Fitting a minibinder to a YceI-like protein

A site built largely from loops, with tryptophan and valine lying beside polar and charged groups, poses an awkward chemical problem: a binder has to cover the greasy surfaces without leaving their polar neighbours cut off from water and unpaired. Here the site belonged to a lipid/polyisoprenoid-binding YceI-like domain-containing protein from Alphaproteobacteria, and the partner was a 64-residue minibinder. Every structure, and every gain, loss or tie, was computed rather than measured.

Target sequence: MKFRYLLAALPLAAAPLLAAAPATAADWAVDTAKSRLGFSGVQTGAPFQGGFGKWSAEIAFDPAHPEAGHAQVTIDLASARSGDPQRDGALPQTDWFNVKQFPEARFEATGFVAKGGNAYEAPGKLTIRGIAKDVVLPFTLEITGDKAEAKGHLNLVRTGFGVGQGVWATGEWVALDVGVDVDLVATKSGS

Starting binder: MLSPEEEREETKRRMGDMIKRMKEQREKHKDLSDEEFEEQARIILKFNGFTDEEIEEMIEVLRR

In silico complex, binder last:
């Protein structure tokens, strides 16, 4: 009896599944009617405030694992209102937001940082007028059952995003320092 | 709500304040021609909600 050698050696190399980066499963439904995305500044020594009337947010957040959190906020810049007809007419124009070319601002945060108590930071990328900058949004978070409210404030230098050009670039008539206020109300959506 | 007379008085006060600010700016921007400075002034005054008539009145004061 002659032995036949059978060479059966095909290890199946499992190709790693390219997991598409999981679509950030938003697990909070933002109530924009109860929320506010506001801005503030100073014009000719007089403070002003306004808000954005059209925006959306996709938020995944677990207080037990803030480092795994994600947020994506998209803002319709043409929706800016401050209650002054001249300012509101100018904000969408070329020297300001230039909404014809840049219709949206965007904030993208990955990984939240717990700061103690109900305080957090959202390190992220803010894009306005096509210019992206790294920022850190500090906020407080109150969760009651399935409801959450986040409140944050961010100071910006508007000319760093090209907002306010020409006669507006020096800060002599409109201050370079501007504020952004966030009061975001959301309900747990179950992912 | 201001009456029409109260609105006129507030406008005159705002014009006076703005003329003062514009005079200070003229001193800081002596490199601009009178024409260049007046063009910038019109842009700023329009942005601050002054009418074309009010703007030209203020420009005439600034020329002195």
């Amino acid at each position: 009896m002659k032995f036949r050698y059978l060479l059966a050696a095909l290890p199946l190399a499992a190709a790693p599944l390219l997991a598409a980066a999981p679509a950030t499963a938003a697990d909070w439904a933002v109530d924009t009617a109860k929320s506010r995305l506001g801005f503030s500044g100073v014009q000719t020594g007089a403070p002003f405030q306004g808000g954005f009337g059209k925006w959306s947010a996709e938020i995944a957040f677990d207080p037990a694992h803030p480092e795994a959190g994600h947020a994506q906020v998209t803002i319709d810049l043409a929706s800016a209102r401050s209650g002054d007809p001249q300012r509101d007419g100018a904000l969408p124009q070329t020297d300001w937001f230039n909404v014809k070319q840049f219709p949206e601002a965007r904030f993208e945060a990955t990984g939240f940082v717990a700061k103690g108590g109900n305080a957090y930071e959202a390190p992220g990328k803010l894009t306005i007028r096509g210019i992206a900058k790294d920022v850190v949004l500090p906020f407080t978070l109150e969760i009651t059952g399935d409801k959450a409210e986040a409140k944050g404030h961010l100071n910006l230098v508007r000319t760093g995003f090209g907002v306010g050009q020409g006669v507006w670039a020096t800060g002599e008539w409109v201050a370079l320092d501007v504020g952004v206020d966030v009061d975001l109300v959301a309900t747990k959506s179950g992912s | 709500m201001l009456s029409p007379e109260e609105e006129r008085e507030e406008t005159k006060r705002r014009m006076g304040d703005m003329i003062k600010r514009m005079k200070e700016q003229r001193e800081k921007h002596k490199d601009l021609s009178d024409e260049e400075f007046e063009e910038q002034a019109r842009i700023i005054l329009k942005f601050n909600g002054f009418t074309d008539e009010e703007i030209e009145e203020m420009i005439e004061v600034l020329r002195r």

From the binder's first helix, Met18, Arg21, Met22 and Gln25 gathered around target Trp173, and the loop residue His29 hydrogen-bonded to target Glu172. The second helix presented Gln40, Ile44, Phe47 and Asn48. Each design was made from, and compared with, the best sequence up to that point, called the parent sequence.

Relative to the starting sequence, the first design, Arg21Lys with Phe47Arg, probably bound far worse. No reliable complex emerged. Binder Phe47 had nestled among target Gln43, Arg87, Ala90, Trp96, Trp168 and Val174, and binder Arg21 had hydrogen-bonded to the backbone of target Thr44. A positive charge in that largely nonpolar pocket, near another arginine, was plausibly costly, though the lysine may have contributed.

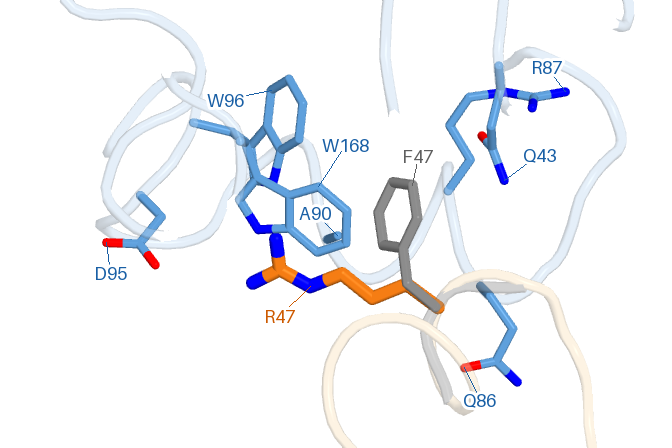
Phe47Arg laid onto the parent's pose near target Arg87, Trp96 and Trp168, with the old side chain gray, the new one orange and target residues blue. Here and below, any dashes link polar atoms that lie close in one sampled model; only those that persist from model to model count as bonds in the text.

Given Met22Glu and Lys46Asn, the model expected greatly diminished binding. It could not place this binder with confidence. Binder Met22 had rested against target Trp173, whereas binder Lys46 only grazed target Gln86. A carboxylate is expensive to strip of water and a poor partner for the face of an indole ring, which made the glutamate the likelier culprit.

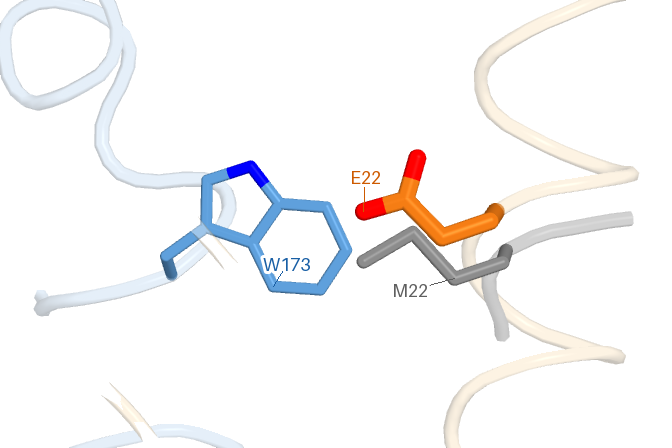
Met22Glu beside target Trp173.

Introduced together, Met22Phe and Gln40Asn improved the predicted affinity. Like their predecessors, Phe22 lay against target Trp173 and Asn40 against target Val167, while binder His29 gained packing against target Glu172. A rigid aromatic ring may have suited the tryptophan better than flexible methionine, although neither replacement was tested alone. Both entered the parent sequence.

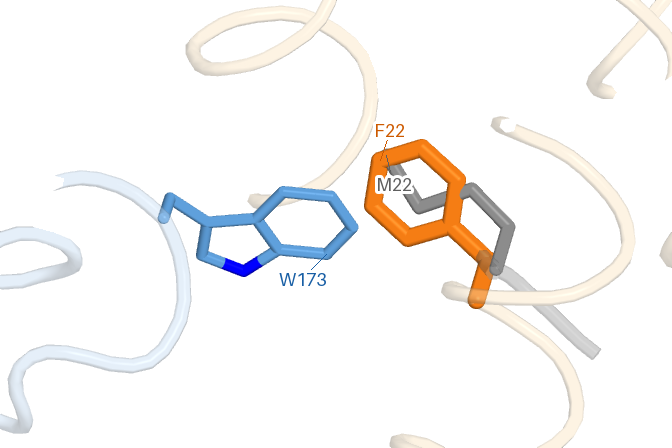
Met22Phe next to target Trp173.

The design carrying Phe47Leu and Asn48Glu was predicted to be a worse binder than this new parent. Leu47 still reached target Gln43 and Trp168 but lost Arg87, Ala90 and Trp96, and binder Ile44 slipped away from target Val167. Glu48 kept the asparagine's hydrogen bonds to target Gln43 and Thr44, so the contacts pointed towards a pocket that the smaller leucine left underfilled.

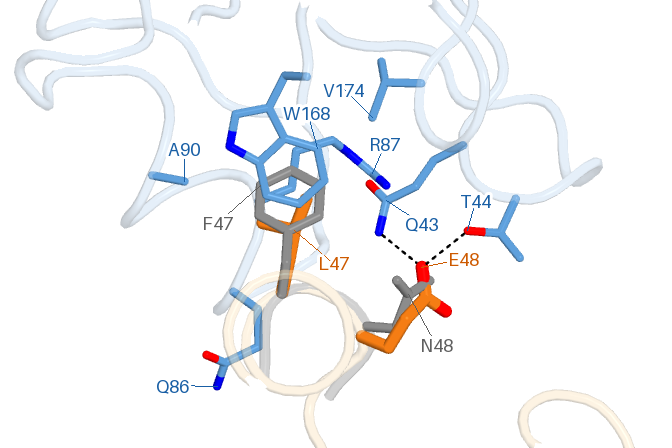
Phe47Leu and Asn48Glu with target Gln43, Thr44, Arg87, Ala90 and Trp168.

With Asp17Asn and Ile43Trp included, the binder was expected to fall far short of the parent sequence. Its position on the target became uncertain. The old contacts explained little, since binder Asp17 had only brushed target Thr44, and binder Ile43 had lain at the fringe of target Val167 and Trp168. Perhaps tryptophan was too bulky there, as a light contact need not mean spare room.

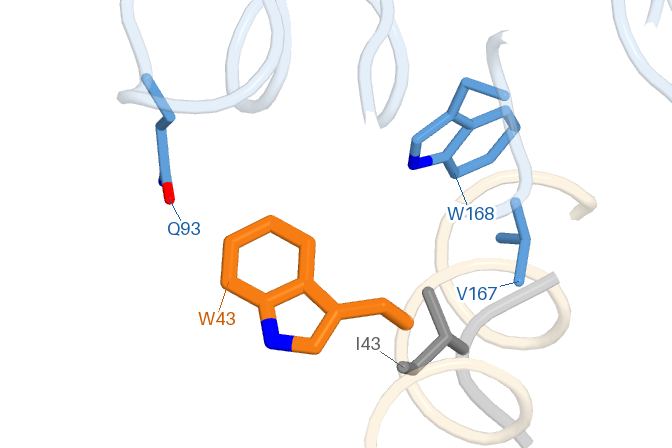
Ile43Trp near target Gln93, Val167 and Trp168.

Compared with the parent sequence, Gln25Lys with Phe47Leu probably bound far worse. There was no trustworthy arrangement to inspect. Leucine presumably gave up part of the pocket again, while lysine replaced a glutamine that had lain along target Glu172 and Trp173. A positive charge near that glutamate looked attractive on paper, but a salt bridge needs suitable geometry as well as opposite charges.

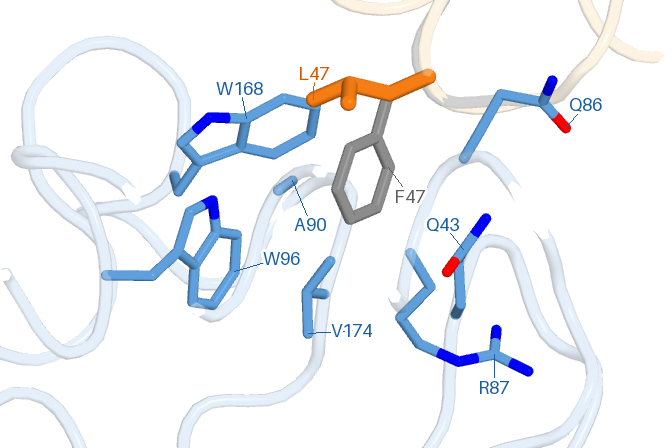
Phe47Leu laid onto the parent's pose among target Gln43, Arg87, Trp96 and Trp168.

For Phe22Leu with Gly49Gln, the model anticipated much weaker binding. It settled on no convincing complex. Leucine removed the ring that had met target Trp173. Binder Gly49, in a loop, scarcely reached target Gln86, but glycine can adopt backbone angles that other residues resist, so replacing it may have strained the turn just beyond binder Phe47 and Asn48.

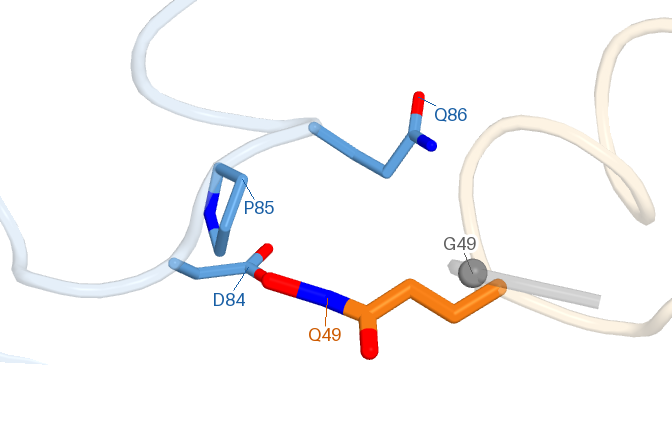
Gly49Gln beside target Asp84, Pro85 and Gln86.

Together, Phe22Tyr and Asn40Leu severely compromised the computed affinity. The contacts of Phe22 with target Trp173 and of Asn40 with target Val167 did not explain this, and the variant gave no dependable structure. Tyrosine's hydroxyl might have been buried without a partner, or leucine might have fitted badly despite a hydrophobic neighbour.

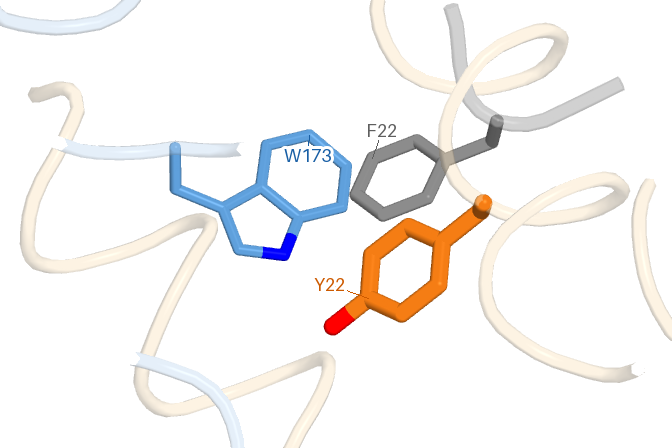
Phe22Tyr with target Trp173.

The Gln25Tyr and Ile44Val design was modelled as a better binder than the parent sequence. The partners stayed the same: Tyr25 lay against target Glu172 and Trp173, and Val44 against target Val167, Trp168 and Trp173. The gain may therefore have come from fit, with tyrosine offering a broader face or the smaller valine letting the helix sit more comfortably. Both replacements were carried forward.

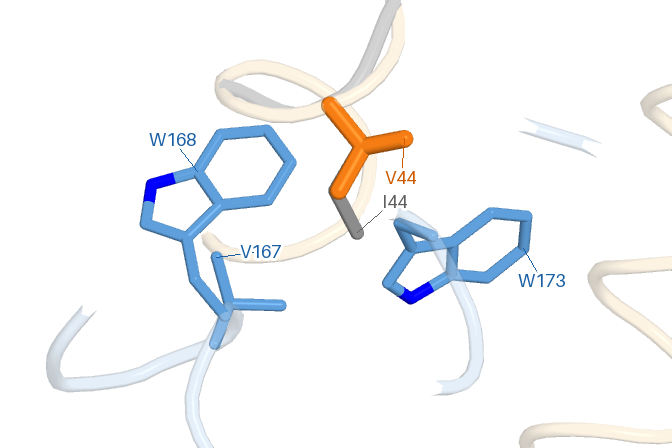
Ile44Val among target Val167, Trp168 and Trp173.

With Ile43Lys and Phe47Leu in place, the binder was expected to track the updated parent closely. Leu47 again packed only against target Gln43 and Trp168, though it added a backbone hydrogen bond with that glutamine as binder Asn48 lost its own bond to it. Lys43 traded the isoleucine's contact with target Trp168 for packing against target Val167 and a salt bridge to target Asp95. These gains may have offset the emptier pocket. Neither replacement was kept.

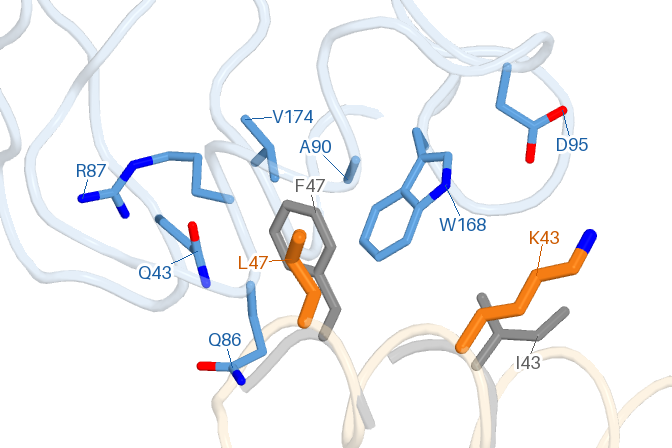
Phe47Leu and Ile43Lys with target Gln43, Arg87, Asp95 and Trp168.

Relative to the parent sequence, Lys23Arg with Asn48Glu probably bound about the same. Neither residue at binder position 23 engaged the target steadily, and Glu48 preserved the hydrogen bonds to target Gln43 and Thr44. This tolerance suggested that leucine had been the main liability when Phe47Leu and Asn48Glu were paired earlier. The parent stayed as it was.

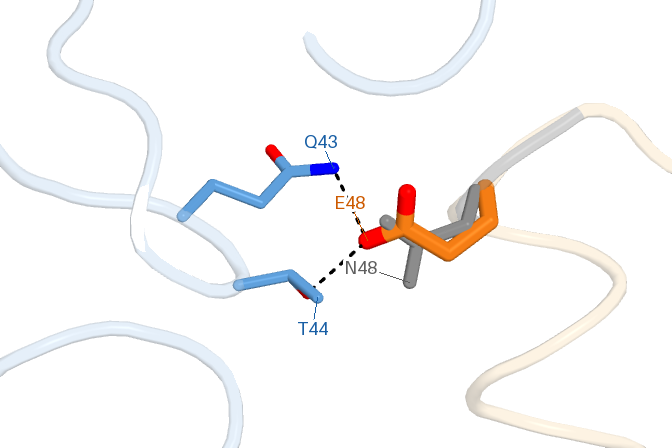
Asn48Glu beside target Gln43 and Thr44.

Given Val44Leu and Phe47Lys, predicted binding was sharply diminished. No credible bound structure was found. Like arginine before it, lysine brought a charge to the spot where a phenyl ring had met target Trp96 and Trp168. Leucine, longer than valine and branched differently, may also have crowded target Val167, Trp168 and Trp173.

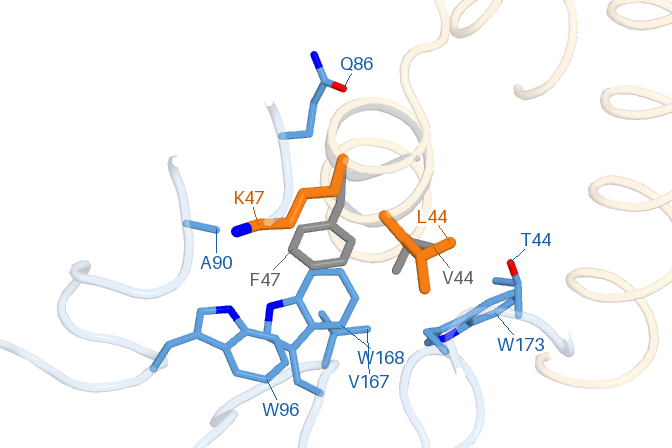
Phe47Lys and Val44Leu laid onto the parent's pose near target Trp96, Val167, Trp168 and Trp173.

Introducing Arg21Gln and Asn40Thr lowered the predicted affinity. Gln21 kept the hydrogen bond to the backbone of target Thr44 but no longer lay against target Trp173, and Thr40 only skimmed target Val167 and Trp173. Binder His29, Val44 and Phe47 also lost packing against target Glu172, Val167 and Val174, respectively. Arginine's long chain and flat tip may have mattered as a packing surface, although threonine could equally have loosened the interface.

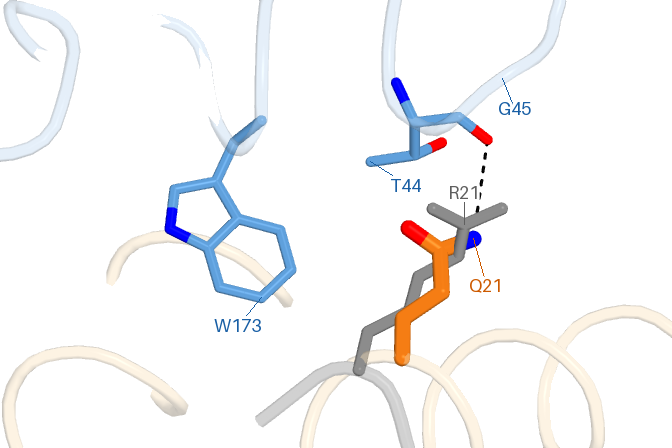
Arg21Gln with target Thr44, Gly45 and Trp173.

The Phe22Val and His29Leu design was computed to be a far worse binder than the parent sequence. Val22 still touched target Trp173, though with a smaller side chain. Leu29 made no lasting contact, whereas histidine had rested against target Thr170 and Glu172 and hydrogen-bonded to the latter, which a leucine side chain cannot do. A new salt bridge from binder Lys28 to target Glu172 apparently could not make up the difference.

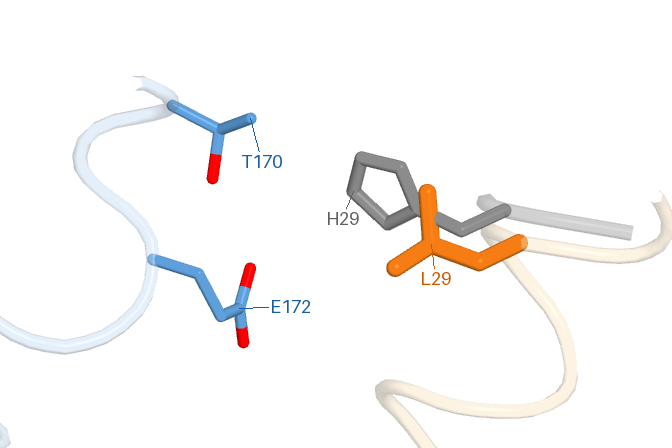
His29Leu near target Thr170 and Glu172.

Carrying Asn40Lys and Val44Ile, the binder was predicted to roughly match the parent sequence. Lys40 still met target Val167, and Ile44 kept target Val167, Trp168 and Trp173, although binder Ile43 lost its contact with target Trp168. The harmless return to isoleucine hinted that Tyr25 had supplied the earlier gain, unless the lysine masked a cost here. The parent was retained.

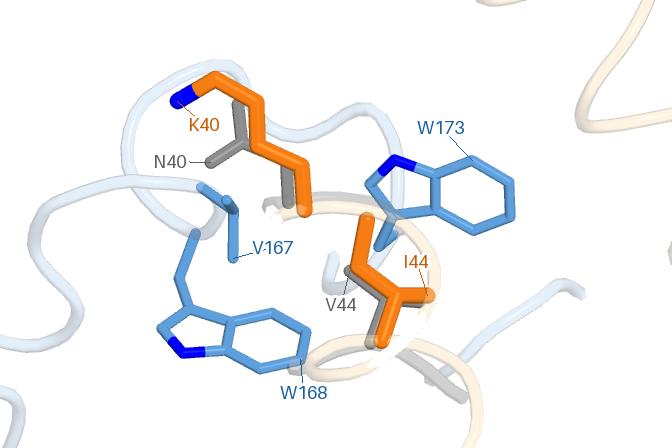
Val44Ile and Asn40Lys beside target Val167, Trp168 and Trp173.

Against the parent sequence, Tyr25Val with Val44Met probably bound far worse. The binder could not be positioned reliably. Valine removed the broad ring beside target Glu172 and Trp173, while methionine put a longer, floppier chain against target Val167, Trp168 and Trp173. Both were hydrophobic, which suggested that greasiness could not substitute for shape.

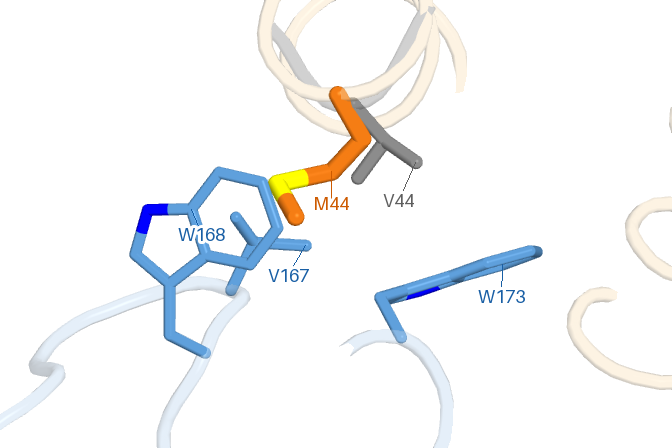
Val44Met among target Val167, Trp168 and Trp173.

The best design overall thus carried Met22Phe, Gln25Tyr, Gln40Asn and Ile44Val. It was predicted to bind far better than the starting sequence, with a confidently modelled interface.

Final binder: MLSPEEEREETKRRMGDMIKRFKEYREKHKDLSDEEFEENARIVLKFNGFTDEEIEEMIEVLRR

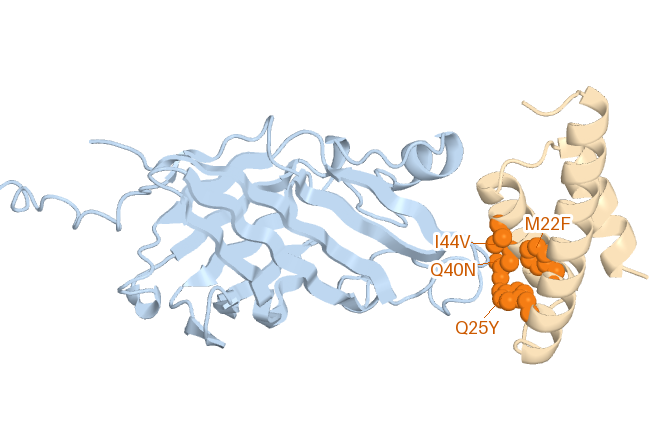
The final complex, with the target pale blue, the binder pale orange and the side chains that differ from the start as orange spheres.

The predictions favored a binder that surrounded target Trp173 with Met18, Arg21, Phe22 and Tyr25, and filled the pocket beside target Trp96 and Trp168 with Phe47. Between these patches, binder position 44 did best with a compact, beta-branched valine or isoleucine. Hydrogen bonds completed the interface, from binder Arg21 to the backbone of target Thr44, from binder His29 to target Glu172, and from asparagine or glutamate at binder position 48 to target Gln43 and Thr44. Binder position 40 accepted asparagine or lysine.

Because replacements came in pairs, the things to avoid remained inferences. On the binder, the predictions disfavored a positive charge at 47, leucine there without a compensating contact, and glutamate, tyrosine or a branched aliphatic residue at 22. They also went against lysine or valine at 25, tryptophan at 43, leucine or methionine at 44, and the loss of Arg21, His29 or Gly49. Above all, they favored closely fitted nonpolar surfaces over the target's tryptophans, with polar partners around the rim.